The starting design is a 121-residue nanobody (VHH) modelled against methylated-DNA--[protein]-cysteine S-methyltransferase from Nitrososphaerota, where it lies across a helical surface and a neighbouring loop. All structures and binding effects here are computed predictions, and experiments might show something different.

Target sequence: MKYLYLIFYHMKRQLKASDVYDILVRIPEGKVTTYGDIAKALGHPRASRAVGRILNSNPNPIIVPCHRVVMSNGSIGGYAFGKARKKGLLKKEGLRFMGDNMLHDFAGCRANLVKLS

Starting design: QVQLQESGGGLVQPGGSLRLSCAASGFTFSSYNMYWVRQAPEKGLEWVSSIRDDGSQTYYKESVKGRFTVSRDNAKNTLYLQMNSLKPEDAAQYYCATFVKNPSGTWVQYRGQGTQVTVSS

Here is the predicted structure of the unmutated complex.
Amino acid sequence: MKYLYLIFYHMKRQLKASDVYDILVRIPEGKVTTYGDIAKALGHPRASRAVGRILNSNPNPIIVPCHRVVMSNGSIGGYAFGKARKKGLLKKEGLRFMGDNMLHDFAGCRANLVKLS
Amino acid sequence: QVQLQESGGGLVQPGGSLRLSCAASGFTFSSYNMYWVRQAPEKGLEWVSSIRDDGSQTYYKESVKGRFTVSRDNAKNTLYLQMNSLKPEDAAQYYCATFVKNPSGTWVQYRGQGTQVTVSS
Repeated sequence: MKYLYLIFYHMKRQLKASDVYDILVRIPEGKVTTYGDIAKALGHPRASRAVGRILNSNPNPIIVPCHRVVMSNGSIGGYAFGKARKKGLLKKEGLRFMGDNMLHDFAGCRANLVKLS
Repeated sequence: QVQLQESGGGLVQPGGSLRLSCAASGFTFSSYNMYWVRQAPEKGLEWVSSIRDDGSQTYYKESVKGRFTVSRDNAKNTLYLQMNSLKPEDAAQYYCATFVKNPSGTWVQYRGQGTQVTVSS
């Protein structure tokens, strides 16, 4: 059946909150990732908004460091407790900023999600 | 209700070993990923290790790779952390943790009371 491979292609594992949390707990201090990088690592490269919604529903950002998830352009983006709090946490972890909530040396502080596996 | 109870902490010399246990109840243990986190005095919580629900994958903070081994026994609802070659920087309160989906569909984080690991010469 020529349509079986399309069915298998669309039956890829659904994006789960627990898989997002599992990646995030492994991001170290001083490193960040993006919503898109997480989505891609989980096999859903176009699902960055869904990753964002999962992180917005996270009841405890202490163990799951959602403050370490930033925009693909290096902007820190939003945070459940406000951008000022997010920026403060990232500064304490050694990250620097170029004004307007843009990370300095974004490429240098971007985690390699393949290496963390 | 979800309960997590850690045990096995204590005082050891540098280079020594400890095995931590975490007894779990109140949820289907075999359906959830489990995590070890730790907290040293005046520091935040730090992820140490995690293991998938079926035990198929294990992950470690870089500084503990090769020294620590996480495992689980789903028949006994127990999570373990074997800690070898302990260093002073490993001294902390160790907690097991998990994220459980409640009946309303909301994910809730649970953490035990912890067990103290002290490393001293």

Numbering runs sequentially along each chain and follows no antibody scheme. On the helical side, the binder's Tyr35, Trp47 and Tyr59 cover target Val25 and Arg26, while its Trp107 rests on target Ala17, Ser18 and Tyr21. On the loop side, binder Val37, Leu45 and Gln109 meet target Ile62 and Ile63. Phe99 of CDR3 spans both regions, touching target Tyr21, Ile63 and Val64. Arg52 of CDR2 forms a salt bridge with target Asp19 but also lies near the positive charge of target Arg13.

The Q57M mutant shows improved predicted binding over the starting design. Gln57 in CDR2 has no stable partner, whereas Met57 lies against target Lys2, Tyr5 and Leu6. A flexible, nonpolar side chain probably suits this helical patch, which offers a ring, a leucine and the hydrocarbon stem of a lysine. The change is carried forward.

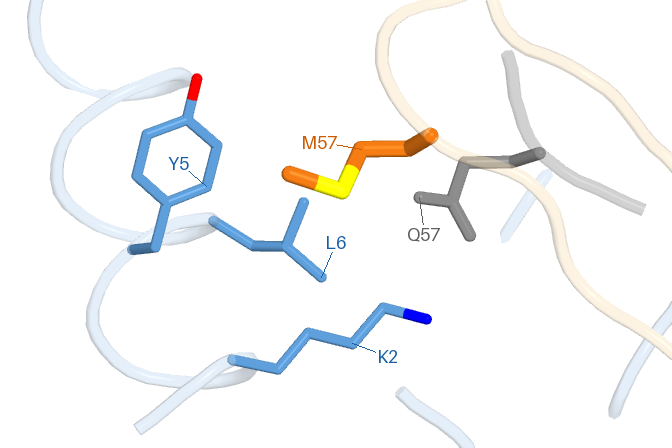
Q57M, with the old side chain in gray, the new one in orange, and target Lys2, Tyr5 and Leu6 in blue. Here and below, any dashes link polar atoms that lie close in one sampled model; the text counts only contacts that most of the models share.

Relative to the best design so far, Y35D+Y59T is predicted to make a far poorer binder. The binder's Tyr35 and Tyr59 had covered target Val25 and Arg26 respectively, and the mutant cannot be placed reliably. Losing both aromatic surfaces is a plausible cause, though the effects cannot be separated. Neither change is kept.

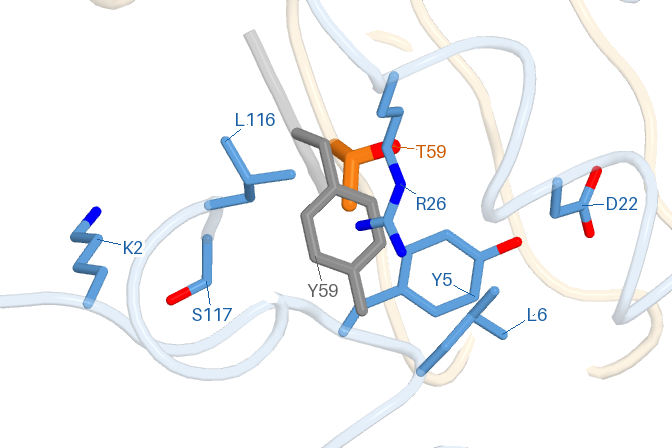
Y59T among target residues including Lys2, Leu6, Arg26 and Ser117.

With S50T+D53Y+Q109A, predicted affinity falls, and the changes are dropped. Binder Gln109 had contacted target Pro61 and Ile62 and hydrogen-bonded to the latter's backbone; Ala109 touches only target Asn60. The binder's Arg52 also loses salt bridges to target Asp19 and Asp22. Binder positions 50 and 53 make little or no contact either way, so the lost polar interactions may explain the decline.

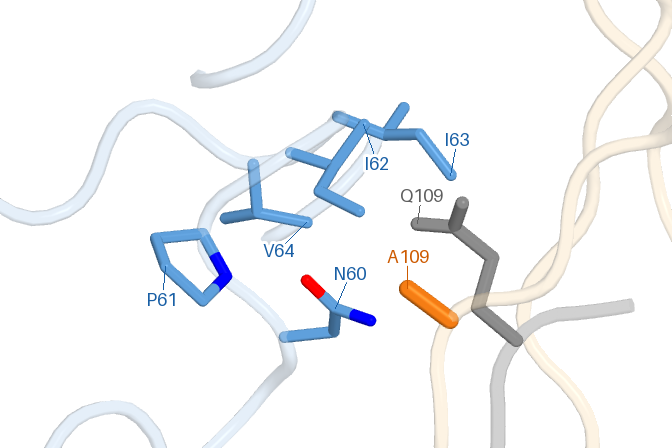
Q109A beside the target loop from Asn60 to Val64.

The M57Q+P103E changes decrease the binder's predicted affinity and are not kept. Gln57 gives up the methionine's contacts with target Lys2, Tyr5 and Leu6, and binder Val37 leaves target Ile63. Position 103 in CDR3 has no lasting contact as either residue, although removing a proline could alter the loop's shape.

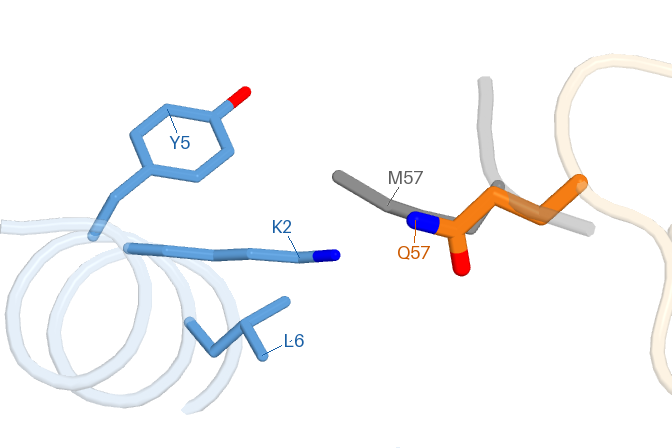
M57Q beside target Lys2, Tyr5 and Leu6.

In the Y35T+T58Y+F99Y mutant, predicted recognition of the target is far poorer, and no dependable binding mode emerges. The set shortens binder Tyr35, which covered target Val25, and adds a hydroxyl to binder Phe99 among target Tyr21, Ile63 and Val64. It also enlarges binder Thr58, which only grazed target Lys2. Any of these could contribute, and all are discarded.

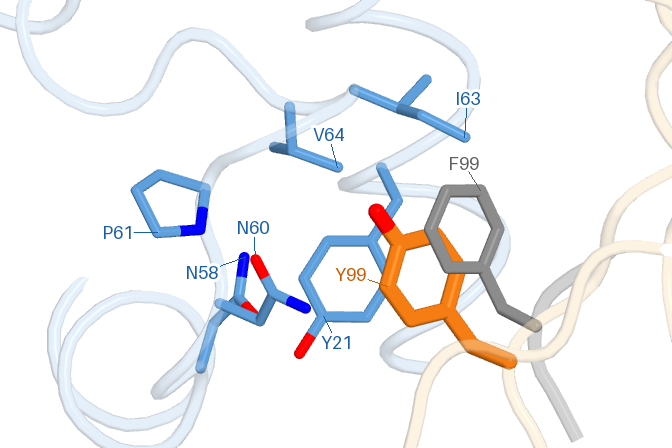
F99Y among target residues including Tyr21, Ile63 and Val64.

The D53E+V108S mutant shows improved binding in the model and becomes the best design so far. Neither binder position holds a steady contact before or after, but the binder's Phe99 now also reaches target Val25. The benefit may be indirect, since the contacts do not clearly explain it or assign it to either change.

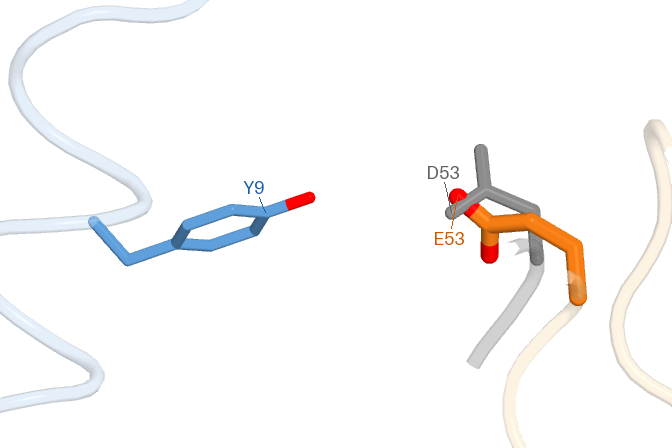
D53E with target Tyr9.

Compared with the best design so far, Y35M is expected to make a much poorer binder. Tyr35 in CDR1 had hydrogen-bonded to target Asp22 while lying against that residue and target Val25. With methionine, the binder has no reliable placement. Nonpolar bulk alone seems unable to replace a rigid ring tipped with a hydroxyl, so tyrosine stays.

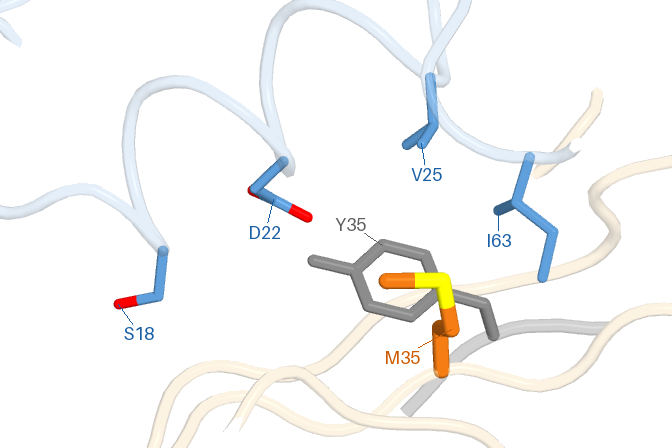
Y35M with target Ser18, Asp22, Val25 and Ile63.

With T58Q+Y59K+Q109V, computed affinity falls sharply, and the set is dropped. Binder Val109 still touches the target loop but cannot make the glutamine's hydrogen bonds to target Asn58 and the backbone of Asn60, Ile62 and Ile63. Binder Lys59 gains a salt bridge to target Asp22, but loses target Ser117 and brings positive charge beside target Arg26. Binder Gln58 finds no partner. Lost hydrogen bonds and repulsion may together outweigh the new bridge.

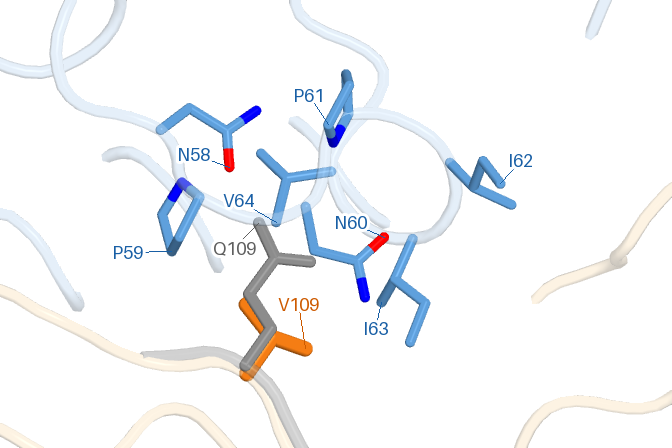
Q109V beside the target loop from Asn58 to Val64.

The M57Q change alone decreases predicted affinity. In this background the binder's Met57 rests on target Lys2, and glutamine holds no stable contact. This isolates the value of methionine, which is retained, and suggests that even modest packing here is useful.

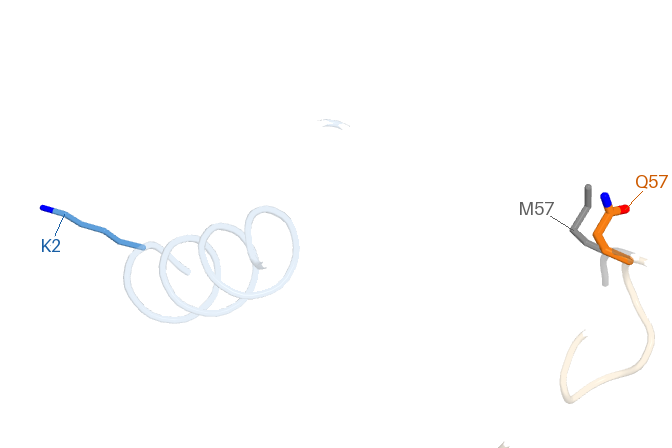
M57Q beside target Lys2.

In the S50E+F99V mutant, modelled recognition is poorer. Binder Val99 keeps target Tyr21 and Ile63 but no longer reaches Val25 and Val64. Binder Glu50 pairs with target Arg26 while sitting close to the like charge of target Asp22. New contacts elsewhere, including a hydrogen bond from binder Asn33 to target Asp22, apparently do not compensate for the reduced packing or the repulsion. Both changes are left behind.

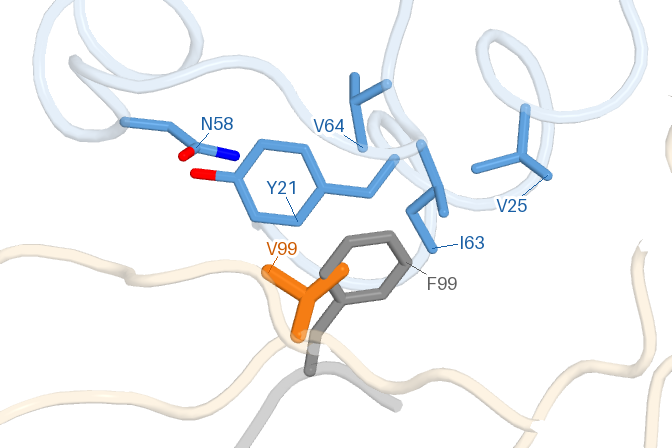
F99V with target Tyr21, Val25, Asn58, Ile63 and Val64.

Relative to the best design so far, Y35K+R52M gives a far poorer predicted binder and is not adopted. The model finds no trustworthy arrangement for the complex. Binder Arg52 had only brushed target Tyr9 and His10, so losing the tyrosine's hold on target Asp22 and Val25 seems the likelier cause, though both changes may contribute.

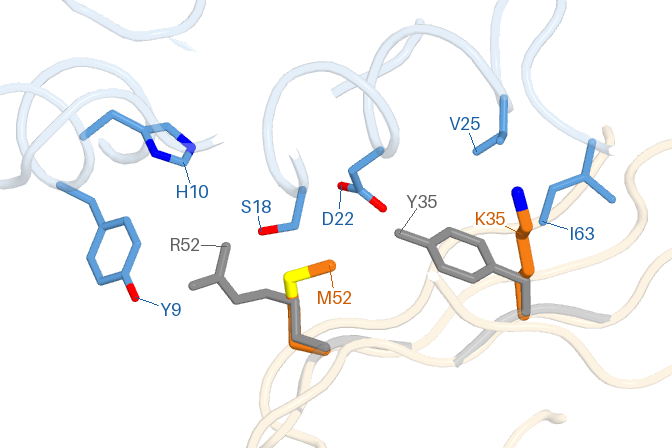
Y35K+R52M laid onto the earlier design's pose, with target residues including Tyr9, His10, Asp22 and Val25.

With R52I, predicted affinity falls, so the binder keeps Arg52. Arginine lightly touches target Tyr9 and His10, and isoleucine just grazes Tyr9. Such marginal contacts do not explain the loss.

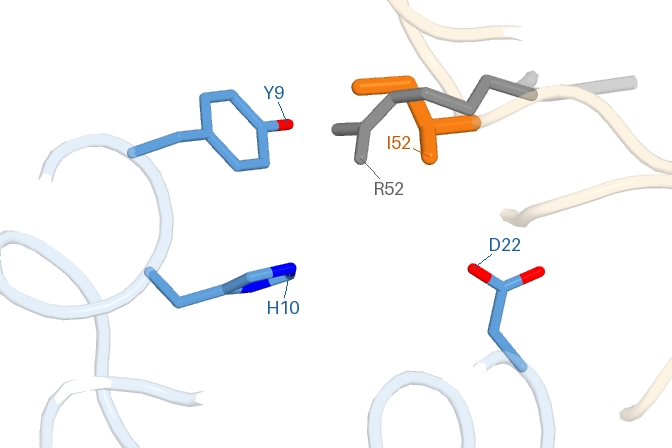
R52I with target Tyr9, His10 and Asp22.

The W107E change greatly decreases the binder's expected affinity and is rejected. Glu107 in CDR3 still meets target Ala17 and Ser18, even adding hydrogen bonds to Ser18, but it loses the tryptophan's contact with target Tyr21. Binder Phe99 also comes away from target Val25. A broad aromatic surface appears to be worth more here than extra polar bonds.

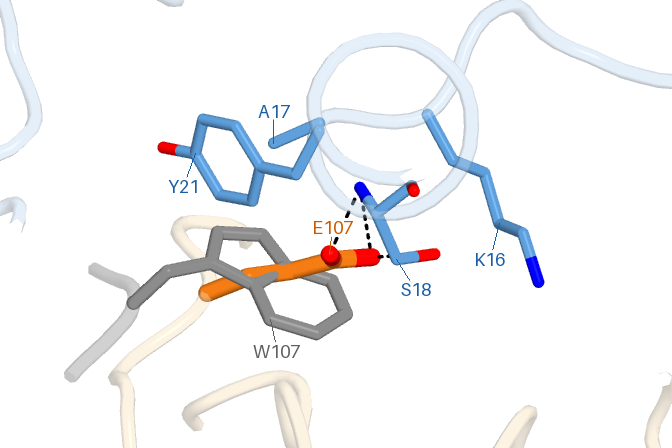
W107E with target Lys16, Ala17, Ser18 and Tyr21.

In the F99W mutant, predicted recognition is much poorer. Binder Trp99 retains target Tyr21, Ile63 and Val64 but loses Val25. Its CDR3 neighbours suffer too: Trp107 leaves target Tyr21, and Gln109 trades its bonds to the backbone of target Ile62 and Ile63 for one to target Asn60. The larger ring probably crowds the site, and phenylalanine stays.

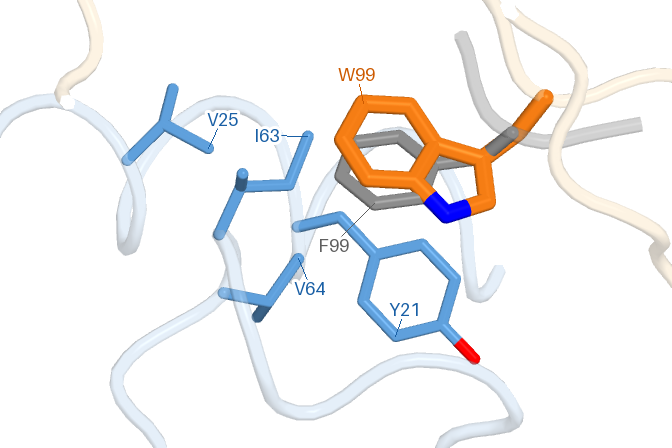
F99W with target Tyr21, Val25, Ile63 and Val64.

The N33S+S50T+M57Q mutant shows strongly reduced predicted binding and is set aside. Binder positions 33 and 50 remain at the fringe of target Asp22, while Gln57 loses target Lys2 and binder Phe99 loses target Val25. The drop exceeds that for M57Q alone, suggesting an added cost from the other changes that their own contacts do not reveal.

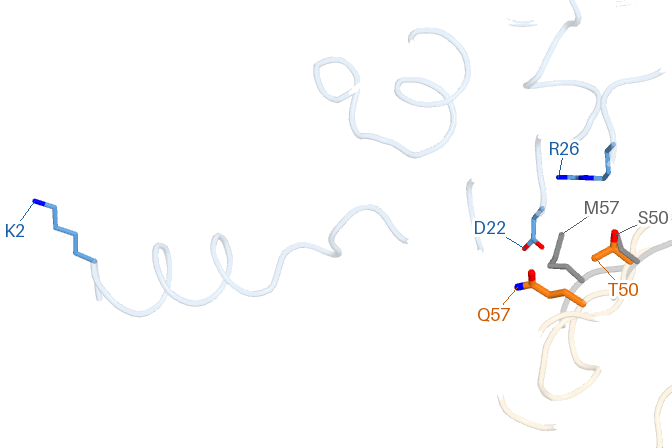
S50T+M57Q with target Lys2, Asp22 and Arg26.

Relative to the best design so far, N33Q+Y59F+T106G is predicted to make a better binder, and all three changes are carried forward. Binder Phe59 keeps the tyrosine's contacts with target Arg26 and Ser117 and adds Lys2 and Leu6, perhaps because a ring without a hydroxyl settles more easily there. Binder Gln33 only grazes target Asp22, and binder Gly106 has no steady contact. Elsewhere, the binder's Gln109 gains packing and a backbone hydrogen bond at target Val64 and its Arg111 reaches target Ile62, although its Phe99 loses target Val25. No single change can take the credit.

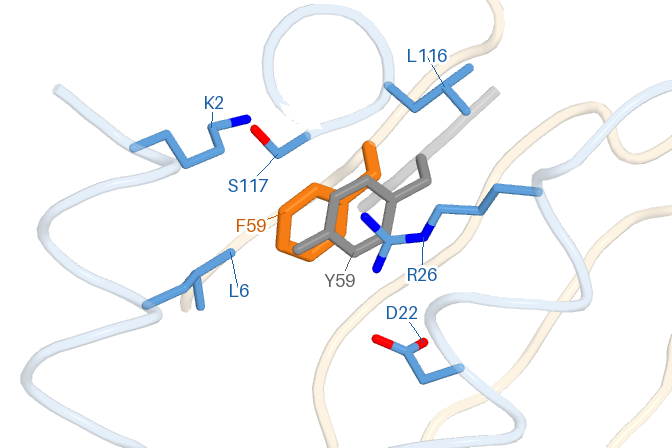
Y59F among target residues including Lys2, Leu6, Arg26 and Ser117.

With Q33N+F59Y+Q109M, predicted affinity stays about where it was, and the changes are not adopted. The binder shifts on the target. Its Met109 lies against target Asn60 and Ile63 without the glutamine's hydrogen bonds, its Tyr59 loses target Lys2 and Leu6, and its Tyr35 leaves target Asp22. New packing by binder Val37 on target Ile63 and binder Phe99 on target Pro59 may offset these losses.

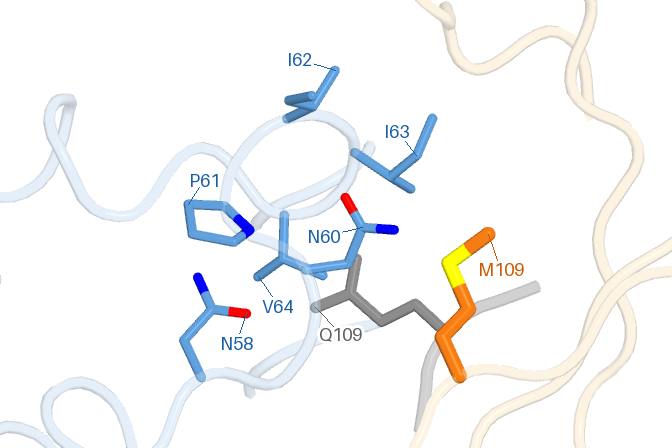
Q109M with target Asn58 and Asn60 to Val64.

The Y35R change sharply decreases computed affinity and is discarded. Binder Arg35 forms a salt bridge with target Asp22 but gives up target Val25. In CDR2, Met57 comes off target Lys2 and Leu6, and Thr58 loses its backbone hydrogen bond to that lysine. Matching the aspartate's charge seems a poor substitute for the tyrosine's fit.

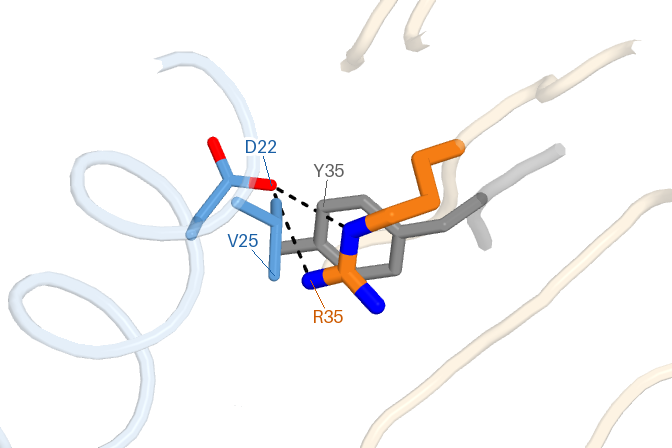
Y35R with target Asp22 and Val25.

In the Q33N+F59Y mutant, modelled recognition is poorer, so the binder keeps Gln33 and Phe59. Its Tyr59 loses target Leu6 and its Arg52 leaves target Tyr9. In return, binder Asn33 hydrogen-bonds to target Asp22, and Arg52 bridges to target Asp19 and Asp22, apparently too little to replace the packing. The same pair came out level when joined by Q109M, so methionine at binder position 109 may compensate in that background.

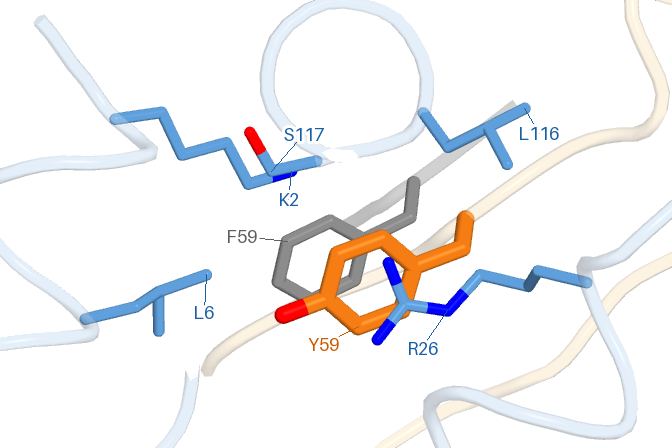
F59Y with target Lys2, Leu6, Arg26, Leu116 and Ser117.

The best design overall carries N33Q+D53E+Q57M+Y59F+T106G+V108S. It is predicted to bind far better than the starting design, and its interface is modelled with confidence.

Final design: QVQLQESGGGLVQPGGSLRLSCAASGFTFSSYQMYWVRQAPEKGLEWVSSIREDGSMTFYKESVKGRFTVSRDNAKNTLYLQMNSLKPEDAAQYYCATFVKNPSGGWSQYRGQGTQVTVSS

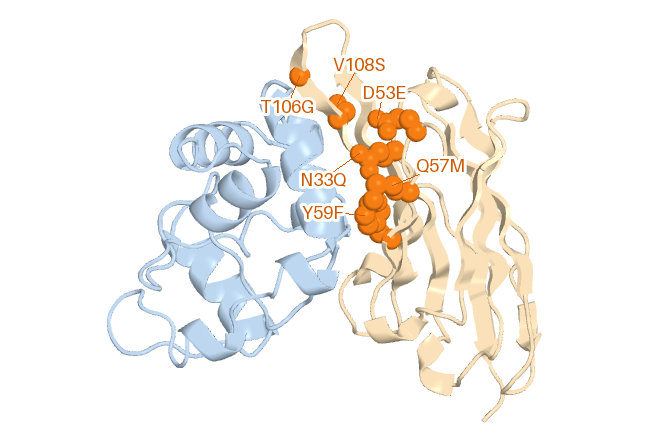
The whole final complex, with the target in pale blue, the binder in pale orange and side chains that differ from the start as orange spheres.

The predictions favor a binder with an aromatic core: Tyr35 on target Asp22 and Val25, Phe99 among target Tyr21, Ile63 and Val64, and Trp107 over target Ala17, Ser18 and Tyr21. Every mutant that alters one of these fares worse. The binder's Trp47 and Leu45 add packing on the helix and loop, but their importance is untested.

Around that core, the predictions favor nonpolar side chains facing target Lys2, Tyr5 and Leu6. Methionine at binder position 57 is supported by single changes, while phenylalanine at 59 is supported only together with Gln33. At binder position 109, glutamine suits the target loop by bonding to its backbone. Methionine appears workable there in a shifted pose, whereas alanine and valine occur only in poorer combinations. Binder Arg52 is preferred to isoleucine, for unclear reasons.

The predictions argue against enlarging the binder's Phe99, probably against shrinking it, and against exchanging interface rings for charged side chains. Target Asp22 and Arg26 lie close together, so a charge at binder position 50 or 59 that attracts one can repel the other. On this surface, added salt bridges and hydrogen bonds repeatedly fail to make up for lost packing in the modelled complexes.